# Shaping a minibinder against a DUF4286 family protein

Target, a DUF4286 family protein from Bacteroidota (possibly a single domain of it): MIIYNVTVKLDAMIATEWLEYMQEIHIPDVMNTGCFSSYRISRLIEDTTEDDSPTYIIQYHCPSMEVFEKYEQNFATELREDVIKRYKDRFVSFRTLMEEISNSEN

Starting binder, 74 residues: QNERVERLIRALKNGDYREVVEAVPEAAGVDVTSPISGSTRQFRLLLQLFLQIVKQKDVDDEIVEAVKKALKKV

The predicted pose of the binder on its target:
């Protein structure tokens, strides 16, 4: 199992709208590509004294690197552009690809 | 490695935005998926996120201090 992990740091002013957009539109669009079996979105718990900018982590589960490469080739650019057009320079995001070693369901 | 670290520290000290935007994701082993606009707002967000990543990876204290200093200037 491959985990497509996306970490997003947001300008505080857009955070509430961004979360609604992600849950109602963007994540469903990503899931509708058929490349991912499940997702999880979490907010990073931070120990900073100034809470100015929240960080969210979206993890998509993908069956193999071959399927992930299909996502990258056919869908990823357009889906990223949709977010960029909406939020421009008010966020930064990184991705990390991880191989799941184990989980409690198997 | 050491050369990448020294390049990153110099870029942070000089406020070289373009160099930092390219070097921080590379040093952290991540791919940037957001636009690189050169805006001060995006630069601050990048530094804040990088600081969170380096705290988790036990990165060189010199890098941590350089990032903190850059954030004070932004």
């Amino acid at each position: 199992m491959i985990i497509y992990n996306v970490t997003v740091k947001l300008d505080a002013m857009i955070a509430t709208e961004w979360l609604e957009y992600m849950q109602e539109i963007h994540i469903p669009d990503v899931m509708n590509t058929g490349c991912f079996s499940s997702y999880r979105i979490s907010r990073l718990i931070e120990d900073t004294t100034e809470d100015d900018s929240p960080t969210y982590i979206i993890q998509y589960h993908c069956p193999s690197m071959e399927v992930f490469e299909k996502y990258e080739q056919n869908f990823a650019t357009e889906l990223r552009e949709d977010v960029i057009k909406r939020y421009k320079d008010r966020f930064v995001s990184f991705r990390t690809l991880m191989e799941e070693i184990s989980n409690s369901e198997n | 490695q050491n050369e990448r670290v020294e390049r990153l520290i110099r870029a942070l000290k000089n406020g070289d935005y373009r160099e930092v935007v390219e070097a921080v994701p590379e040093a952290a082993g991540v791919d940037v998926t957001s636009p690189i606009s050169g805006s001060t707002r995006q630069f601050r967000l990048l530094l804040q996120l990088f600081l969170q990543i380096v705290k988790q990876k036990d990165v060189d204290d010199e890098i941590v201090e350089a990032v903190k200093k850059a954030l004070k200037k932004v």

The site on the target comprises strand residues T7, K9, L10, T55 and F91 to T96, together with I84 from a helix. Loops contribute further residues, including D11, L44, E46, D51, D89 and R90.

No binding measurements are used here: every structure and effect is a prediction. Each step mutates the current lead, the best design so far, and is compared with it. Mutations always refer to the binder.

## Helix 3 and the loop before it

Step 1 makes R44N, removing a positive charge from binder helix 3. The starting design has no reliably modelled position on the target, so R44 has no contacts to report. The predicted effect is negative. The mutant's placement is just as uncertain, and contacts offer no explanation.

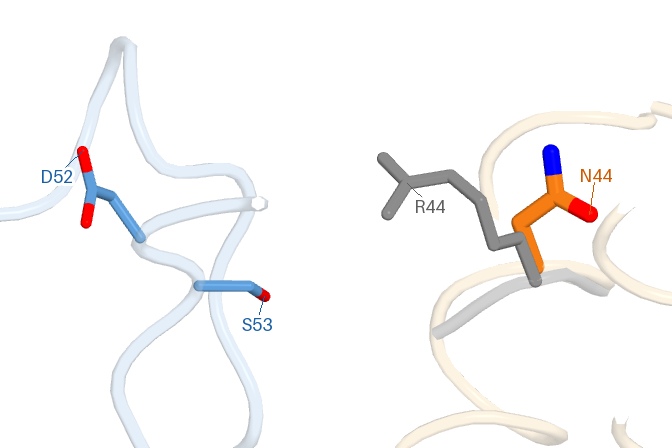
R44N near target D52 and S53, with the old side chain in gray, the new one in orange and target residues in blue. The close-ups each come from a single predicted structure, whose polar contacts are dashed; the discussion ignores those that don't recur across predictions.

Step 2 tries L45R, exchanging the neighbouring leucine, also without known partners, for a long, charged side chain. This variant is inferior by the score. It too finds no definite binding mode from which to infer a cause.

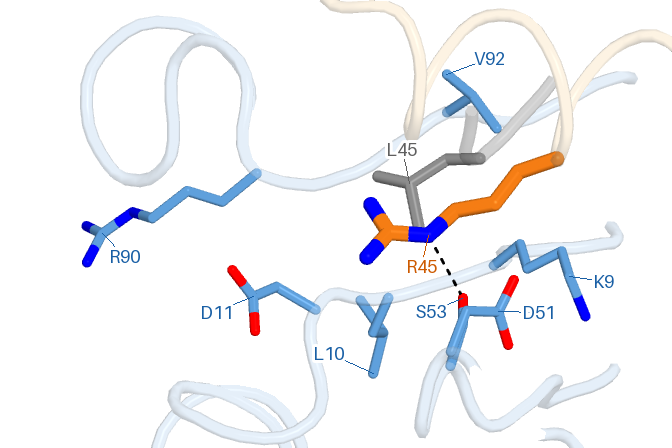
L45R with target K9, L10, D11, R90 and V92.

Step 3 introduces Q42E, turning an amide in helix 3 into an acid of similar size. Again the old contacts are unknown. The mutation is expected to hurt, and the complex remains too uncertain to say why.

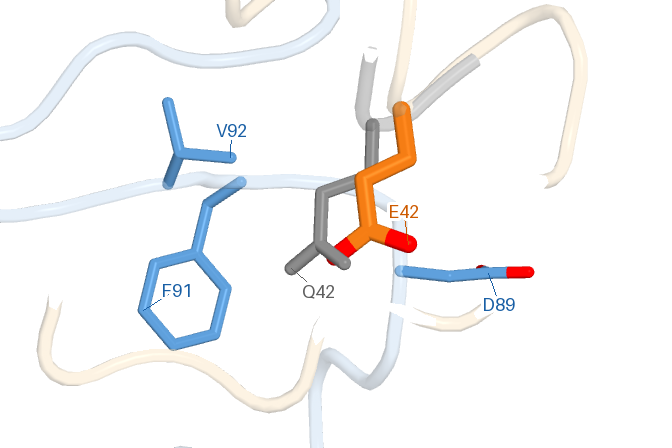
Q42E with target D89, F91 and V92.

Step 4 makes S34N in the loop before helix 3, where the serine likewise has no established partner. The mutation is predicted to be advantageous and enters the current lead. The binder now takes up a well-defined position, with N34 resting against target I84 and F91 and hydrogen bonding to the backbone of F91 and S93. An asparagine amide can both donate and accept hydrogen bonds, and probably anchors the loop to the edge of this strand.

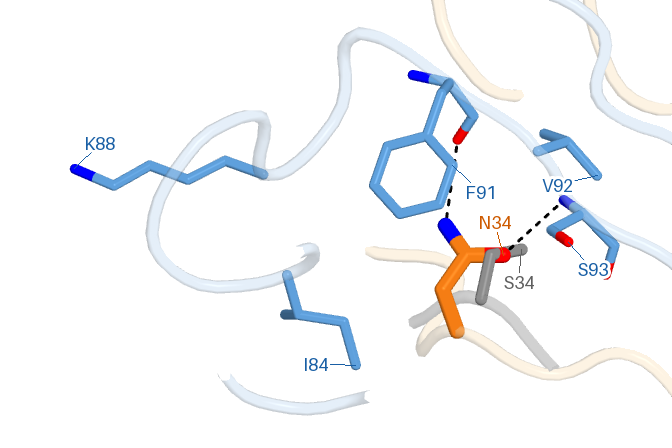
S34N with target I84, F91 and S93.

## The target-facing side of helix 3

Step 5 tests L45I. In the current lead, binder L45 nestles among target K9, L10, R90, F91 and V92. The predicted effect is strongly negative, and the binder can no longer be placed with confidence. Isoleucine is as hydrophobic as leucine but branches closer to the backbone, which suggests that this pocket selects for shape. It is also somewhat less favorable in a helix.

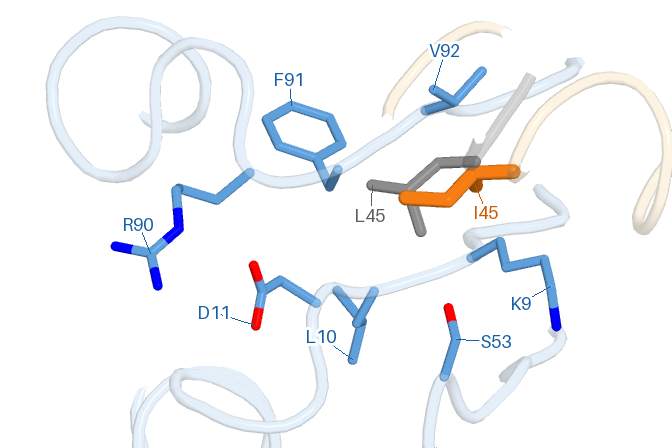
L45I with target K9, L10, R90, F91 and V92.

Step 6 makes Q52R, further along the helix. The glutamine touches target L44 and E46 and hydrogen bonds to E46 and T55. Although arginine might pair with the acidic E46, the variant is far inferior by the score. No dependable complex emerges, so the cause is unclear.

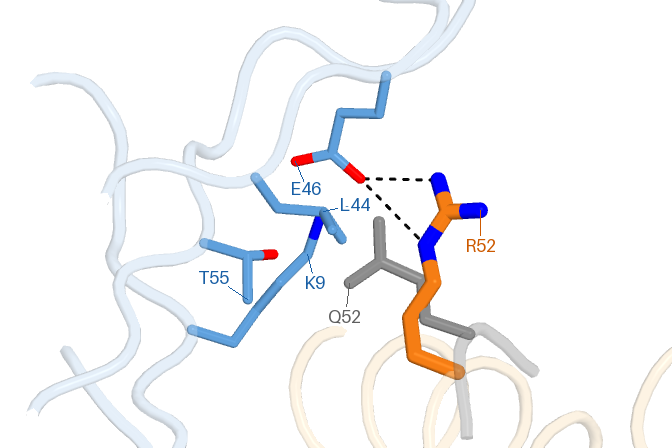
Q52R with target K9, L44, E46 and T55.

Step 7 puts an acid, L45D, in place of the leucine lying between target K9 and V92. This is predicted to be severely damaging, and the binding mode dissolves. Target K9 and R90 are positively charged, but their long side chains also provide hydrocarbon surface. Aspartate probably covers that surface poorly and is costly to strip of water.

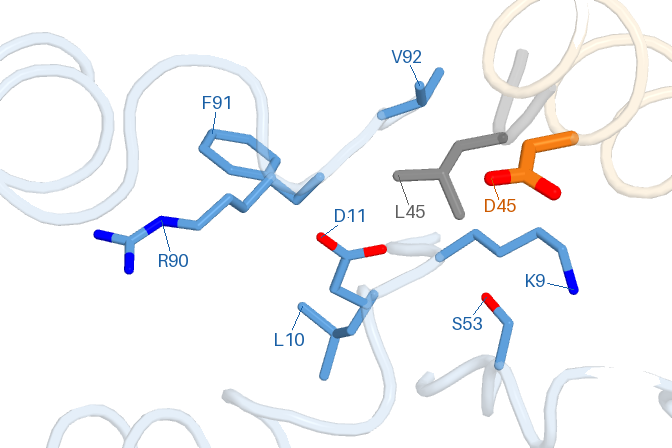
L45D with target K9, L10, R90, F91 and V92.

## Around the target strand from F91 to T96

Step 8 combines T33Q+L46I. Binder T33, in the loop, touches target R80 and R95 and hydrogen bonds with S93, including a link between the two backbones. Binder L46, in helix 3, lies against target V92 and F94. The pair is expected to hurt greatly, and the binder's placement becomes uncertain. Either change could disturb the fit along the strand, and their effects cannot be separated.

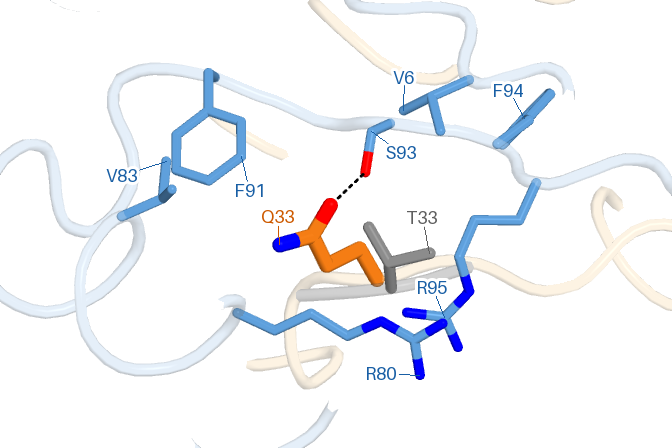
T33Q with target R80, S93, F94 and R95.

Step 9 tries I36M, at a loop residue that leans on target V92. The predicted effect is sharply negative, and no reliable arrangement remains. Methionine is nonpolar too, but its longer, flexible chain may brace the loop less well than compact isoleucine.

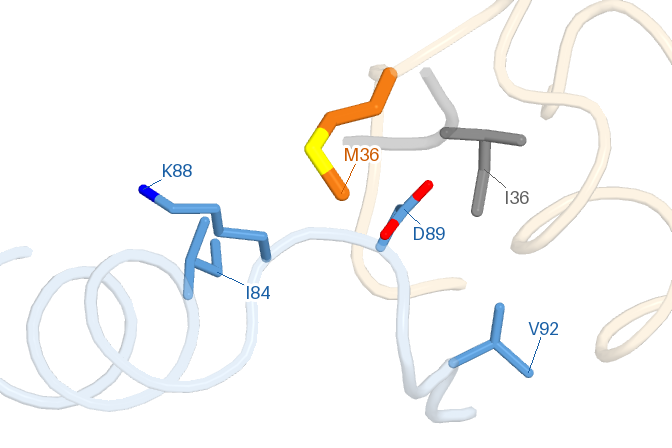
I36M with target I84, K88, D89 and V92.

Step 10 makes I53F in helix 3, where the isoleucine touches target F94. The variant is superior by the score and becomes the current lead. The new ring keeps F94 and also reaches target T96, while binder Q52 gives up its hydrogen bond to target T55. A broad aromatic side chain plausibly covers more of this part of the sheet.

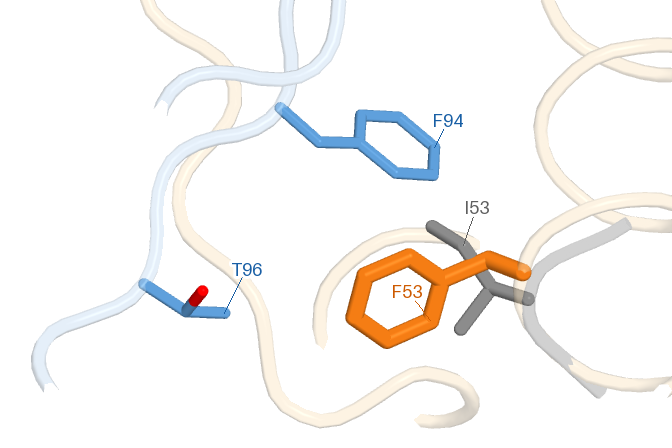
I53F with target F94 and T96.

Step 11 introduces S37N at a loop serine that only grazes target D89. The mutation is predicted to be highly damaging. N37 finds no lasting partner, and other contacts shift. Binder I36 leaves target V92, L45 leaves target L10, and Q48 loses its hydrogen bond to target D51, although binder Q42 and L49 gain target V92 and S93, respectively. The serine may matter mainly for the shape of the loop.

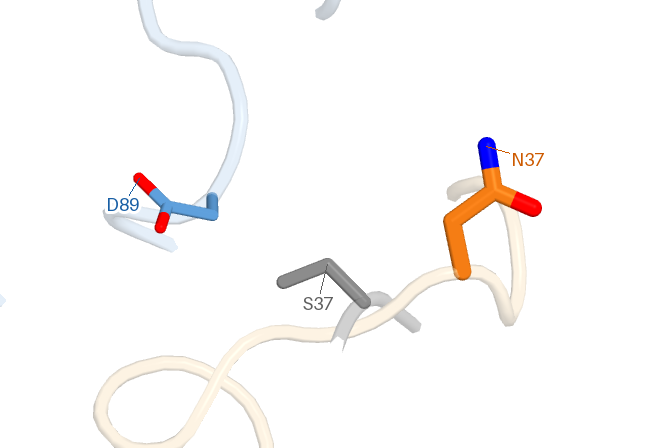
S37N with target D89.

Step 12 pairs D31E+L45I. Binder D31, in the loop, meets target R95 through a salt bridge and a hydrogen bond between backbones. L45 fills its pocket, now also touching target D11. The result is much inferior by the score, with no trustworthy model of the complex. L45I did comparable harm alone in step 5, so it is the likely cause, and little can be concluded about D31E.

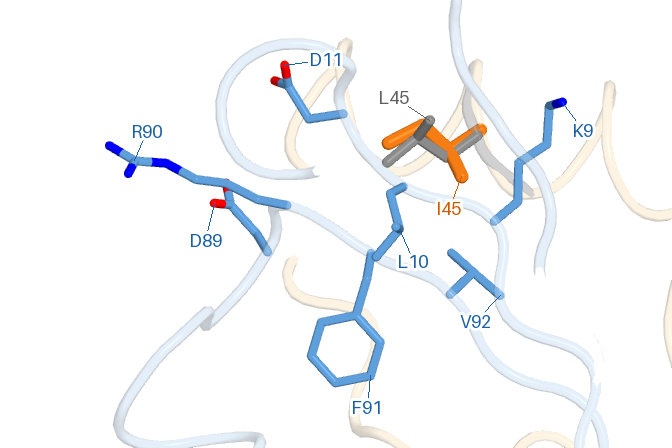
L45I with target K9, L10, D11, R90 and V92.

Step 13 makes Q42Y+Q52R in helix 3. Binder Q42 touches target D89 and hydrogen bonds to the backbone of F91, while Q52 touches target L44 and hydrogen bonds to E46. The predicted effect is negative. Y42 contacts target D89 and V92 but lacks the backbone bond, and R52 forms a salt bridge with target E46. Among several shifts nearby, binder N34 loses its bond to the backbone of target S93, and I36 leaves target V92. Neither mutation can be singled out, but the new salt bridge is not enough to carry the pair.

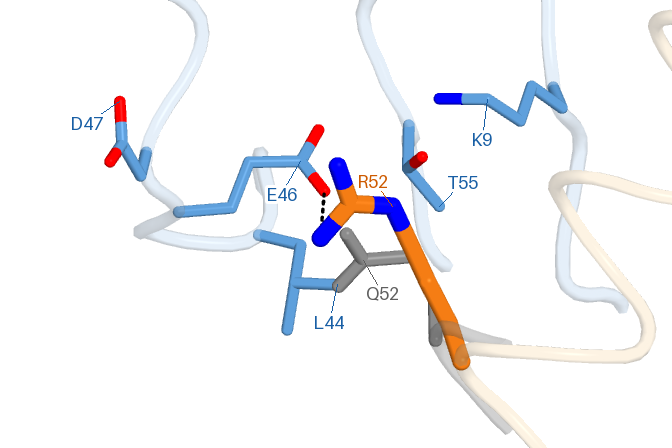
Q52R with target K9, L44, E46 and T55.

Step 14 tests T33R, replacing the threonine that hydrogen bonds with target S93 and touches R95. It is expected to hurt badly, and the binder loses its defined position. A bulky, positive side chain near target R80 and R95 may suffer both crowding and repulsion. Crowding would also fit the glutamine of step 8.

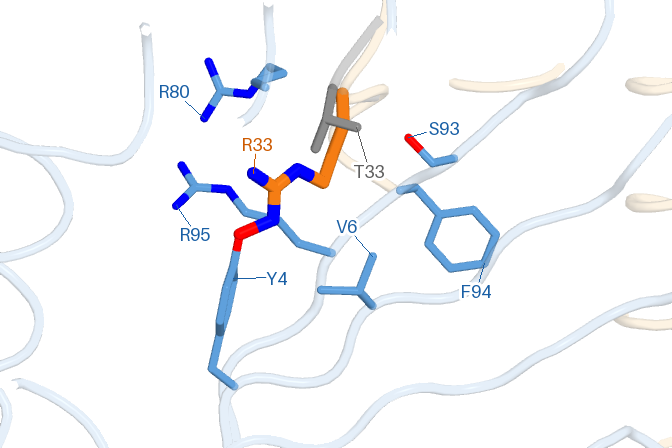
T33R with target R80, S93, F94 and R95.

## Positions 52 and 53 and the wider interface

Step 15 makes Q52I, removing the amide that sits against target L44 and hydrogen bonds to E46. The predicted effect is positive, and the mutation joins the current lead. I52 contacts target K9, L44 and T55, and binder L49 now reaches target T7. Together with the arginine variants, this suggests that compact nonpolar packing is worth more here than polar pairing with E46.

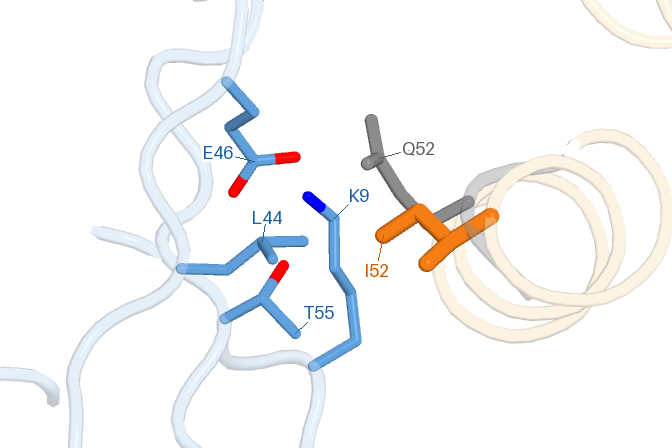
Q52I with target K9, L44, E46 and T55.

Step 16 combines R44H+F53Y. Binder R44 forms a salt bridge with target D51, and F53 now lies against target T7 and F94. The variant is inferior by the score. H44 hardly reaches D51, while Y53 keeps the ring contacts and adds a hydrogen bond to T7. Histidine is shorter than arginine and mostly uncharged, so the lost salt bridge is a plausible cause, but the tyrosine may also contribute.

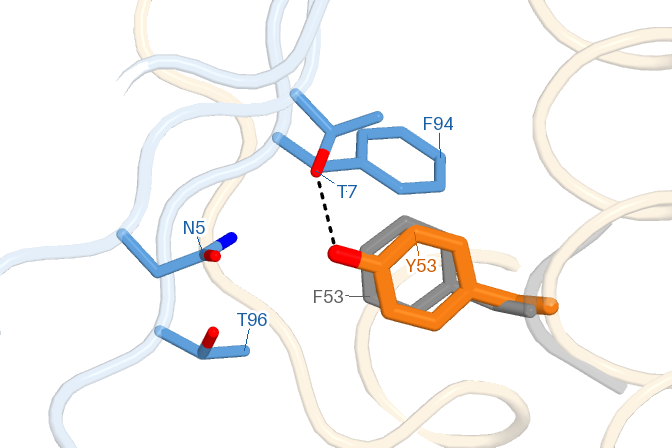
F53Y with target N5, T7, F94 and T96.

Step 17 makes D31E+T33G in the loop. Binder D31 has its salt bridge and backbone link to target R95, and T33 hydrogen bonds with target S93 and touches R80 and R95. The pair is expected to help and is carried into the current lead. E31 keeps the aspartate's interactions. G33 retains the backbone pairing with S93 and adds a hydrogen bond from its own backbone to R95. Lacking a side chain, glycine may let the loop settle closer to the strand, consistent with the poor showing of larger residues here. Neither mutation is tested alone, however, so the credit belongs to the pair.

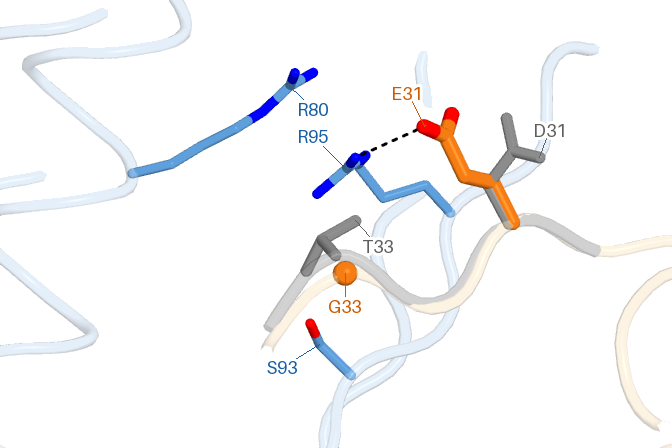
D31E+T33G with target R80, S93 and R95.

Step 18 reverses a charge in binder helix 1 with R10E. The arginine makes no persistent contact with the target. The mutation is predicted to be tolerated, with essentially no change, and the current lead is kept. E10 also stays clear of the target, which probably explains the neutral result, though binder F50 picks up a contact with target F94.

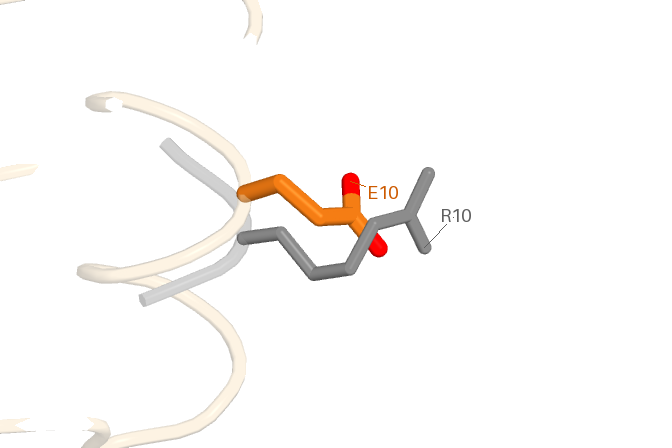
R10E, with no target residue close enough to be shown.

Step 19 tries L49F in helix 3, where the leucine spans target T7, K9, V92, S93 and F94. The predicted effect is strongly negative. F49 keeps only T7 and F94. Binder Q42 gains target V92, but binder V24 loses target F94, V30 loses target T96, and G33 loses its bond to target R95. The ring is probably too bulky for this central position and pushes neighbouring parts of the binder off the sheet.

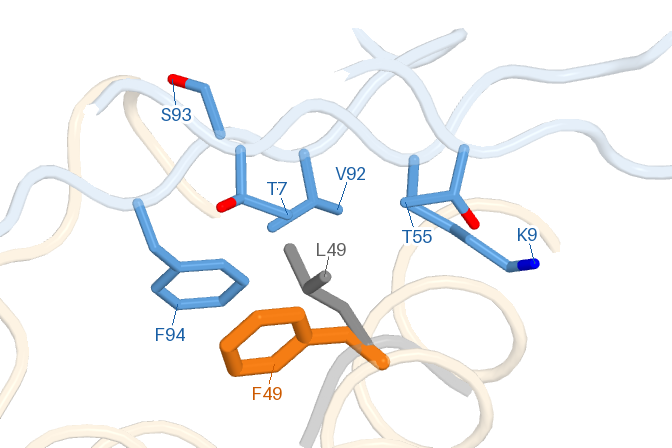
L49F with target T7, K9, V92, S93 and F94.

## The complete interface

The best design carries D31E+T33G+S34N+Q52I+I53F. It is far superior to the starting design by the score, and its interface is predicted with confidence.

Final binder: QNERVERLIRALKNGDYREVVEAVPEAAGVEVGNPISGSTRQFRLLLQLFLIFVKQKDVDDEIVEAVKKALKKV

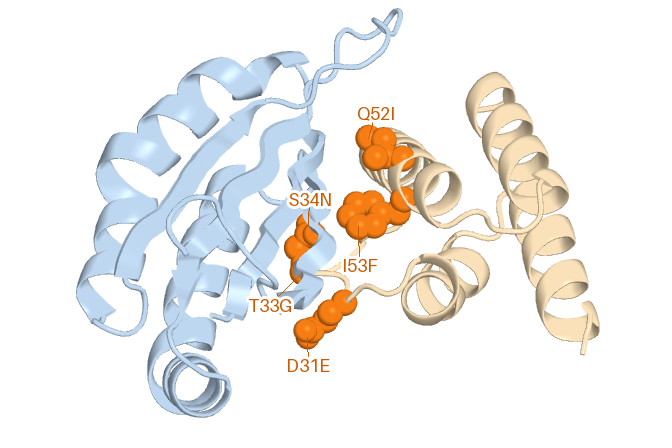
The final complex, with the target in pale blue, the binder in pale orange and the side chains that differ from the start as orange spheres.

The predictions favor a binder whose loop follows the target strand from F91 to R95 while a helix covers the adjacent sheet. In the loop, they favor an acid at 31 for target R95, little bulk at 33, and asparagine at 34 to bond with the backbone of target F91 and S93. Isoleucine at 36 and serine at 37 are preferred to the alternatives tried.

On the helix, they favor leucines at 45, 46 and 49 over the surface formed by target K9, V92 and F94, isoleucine at 52 against target L44, and phenylalanine at 53 against target T7 and F94. Polar residues line the rim in the model: binder R41 pairs with target D11 and D89, Q42 with the backbone of target F91, and R44 and Q48 with target D51. Of these, R41 and Q48 are never varied.

The predictions argue against charge or branching near the backbone at 45, a long side chain at 33, a ring at 49, and arginine at 52. At the centre of this site, the shape of a side chain appears to matter as much as its hydrophobicity.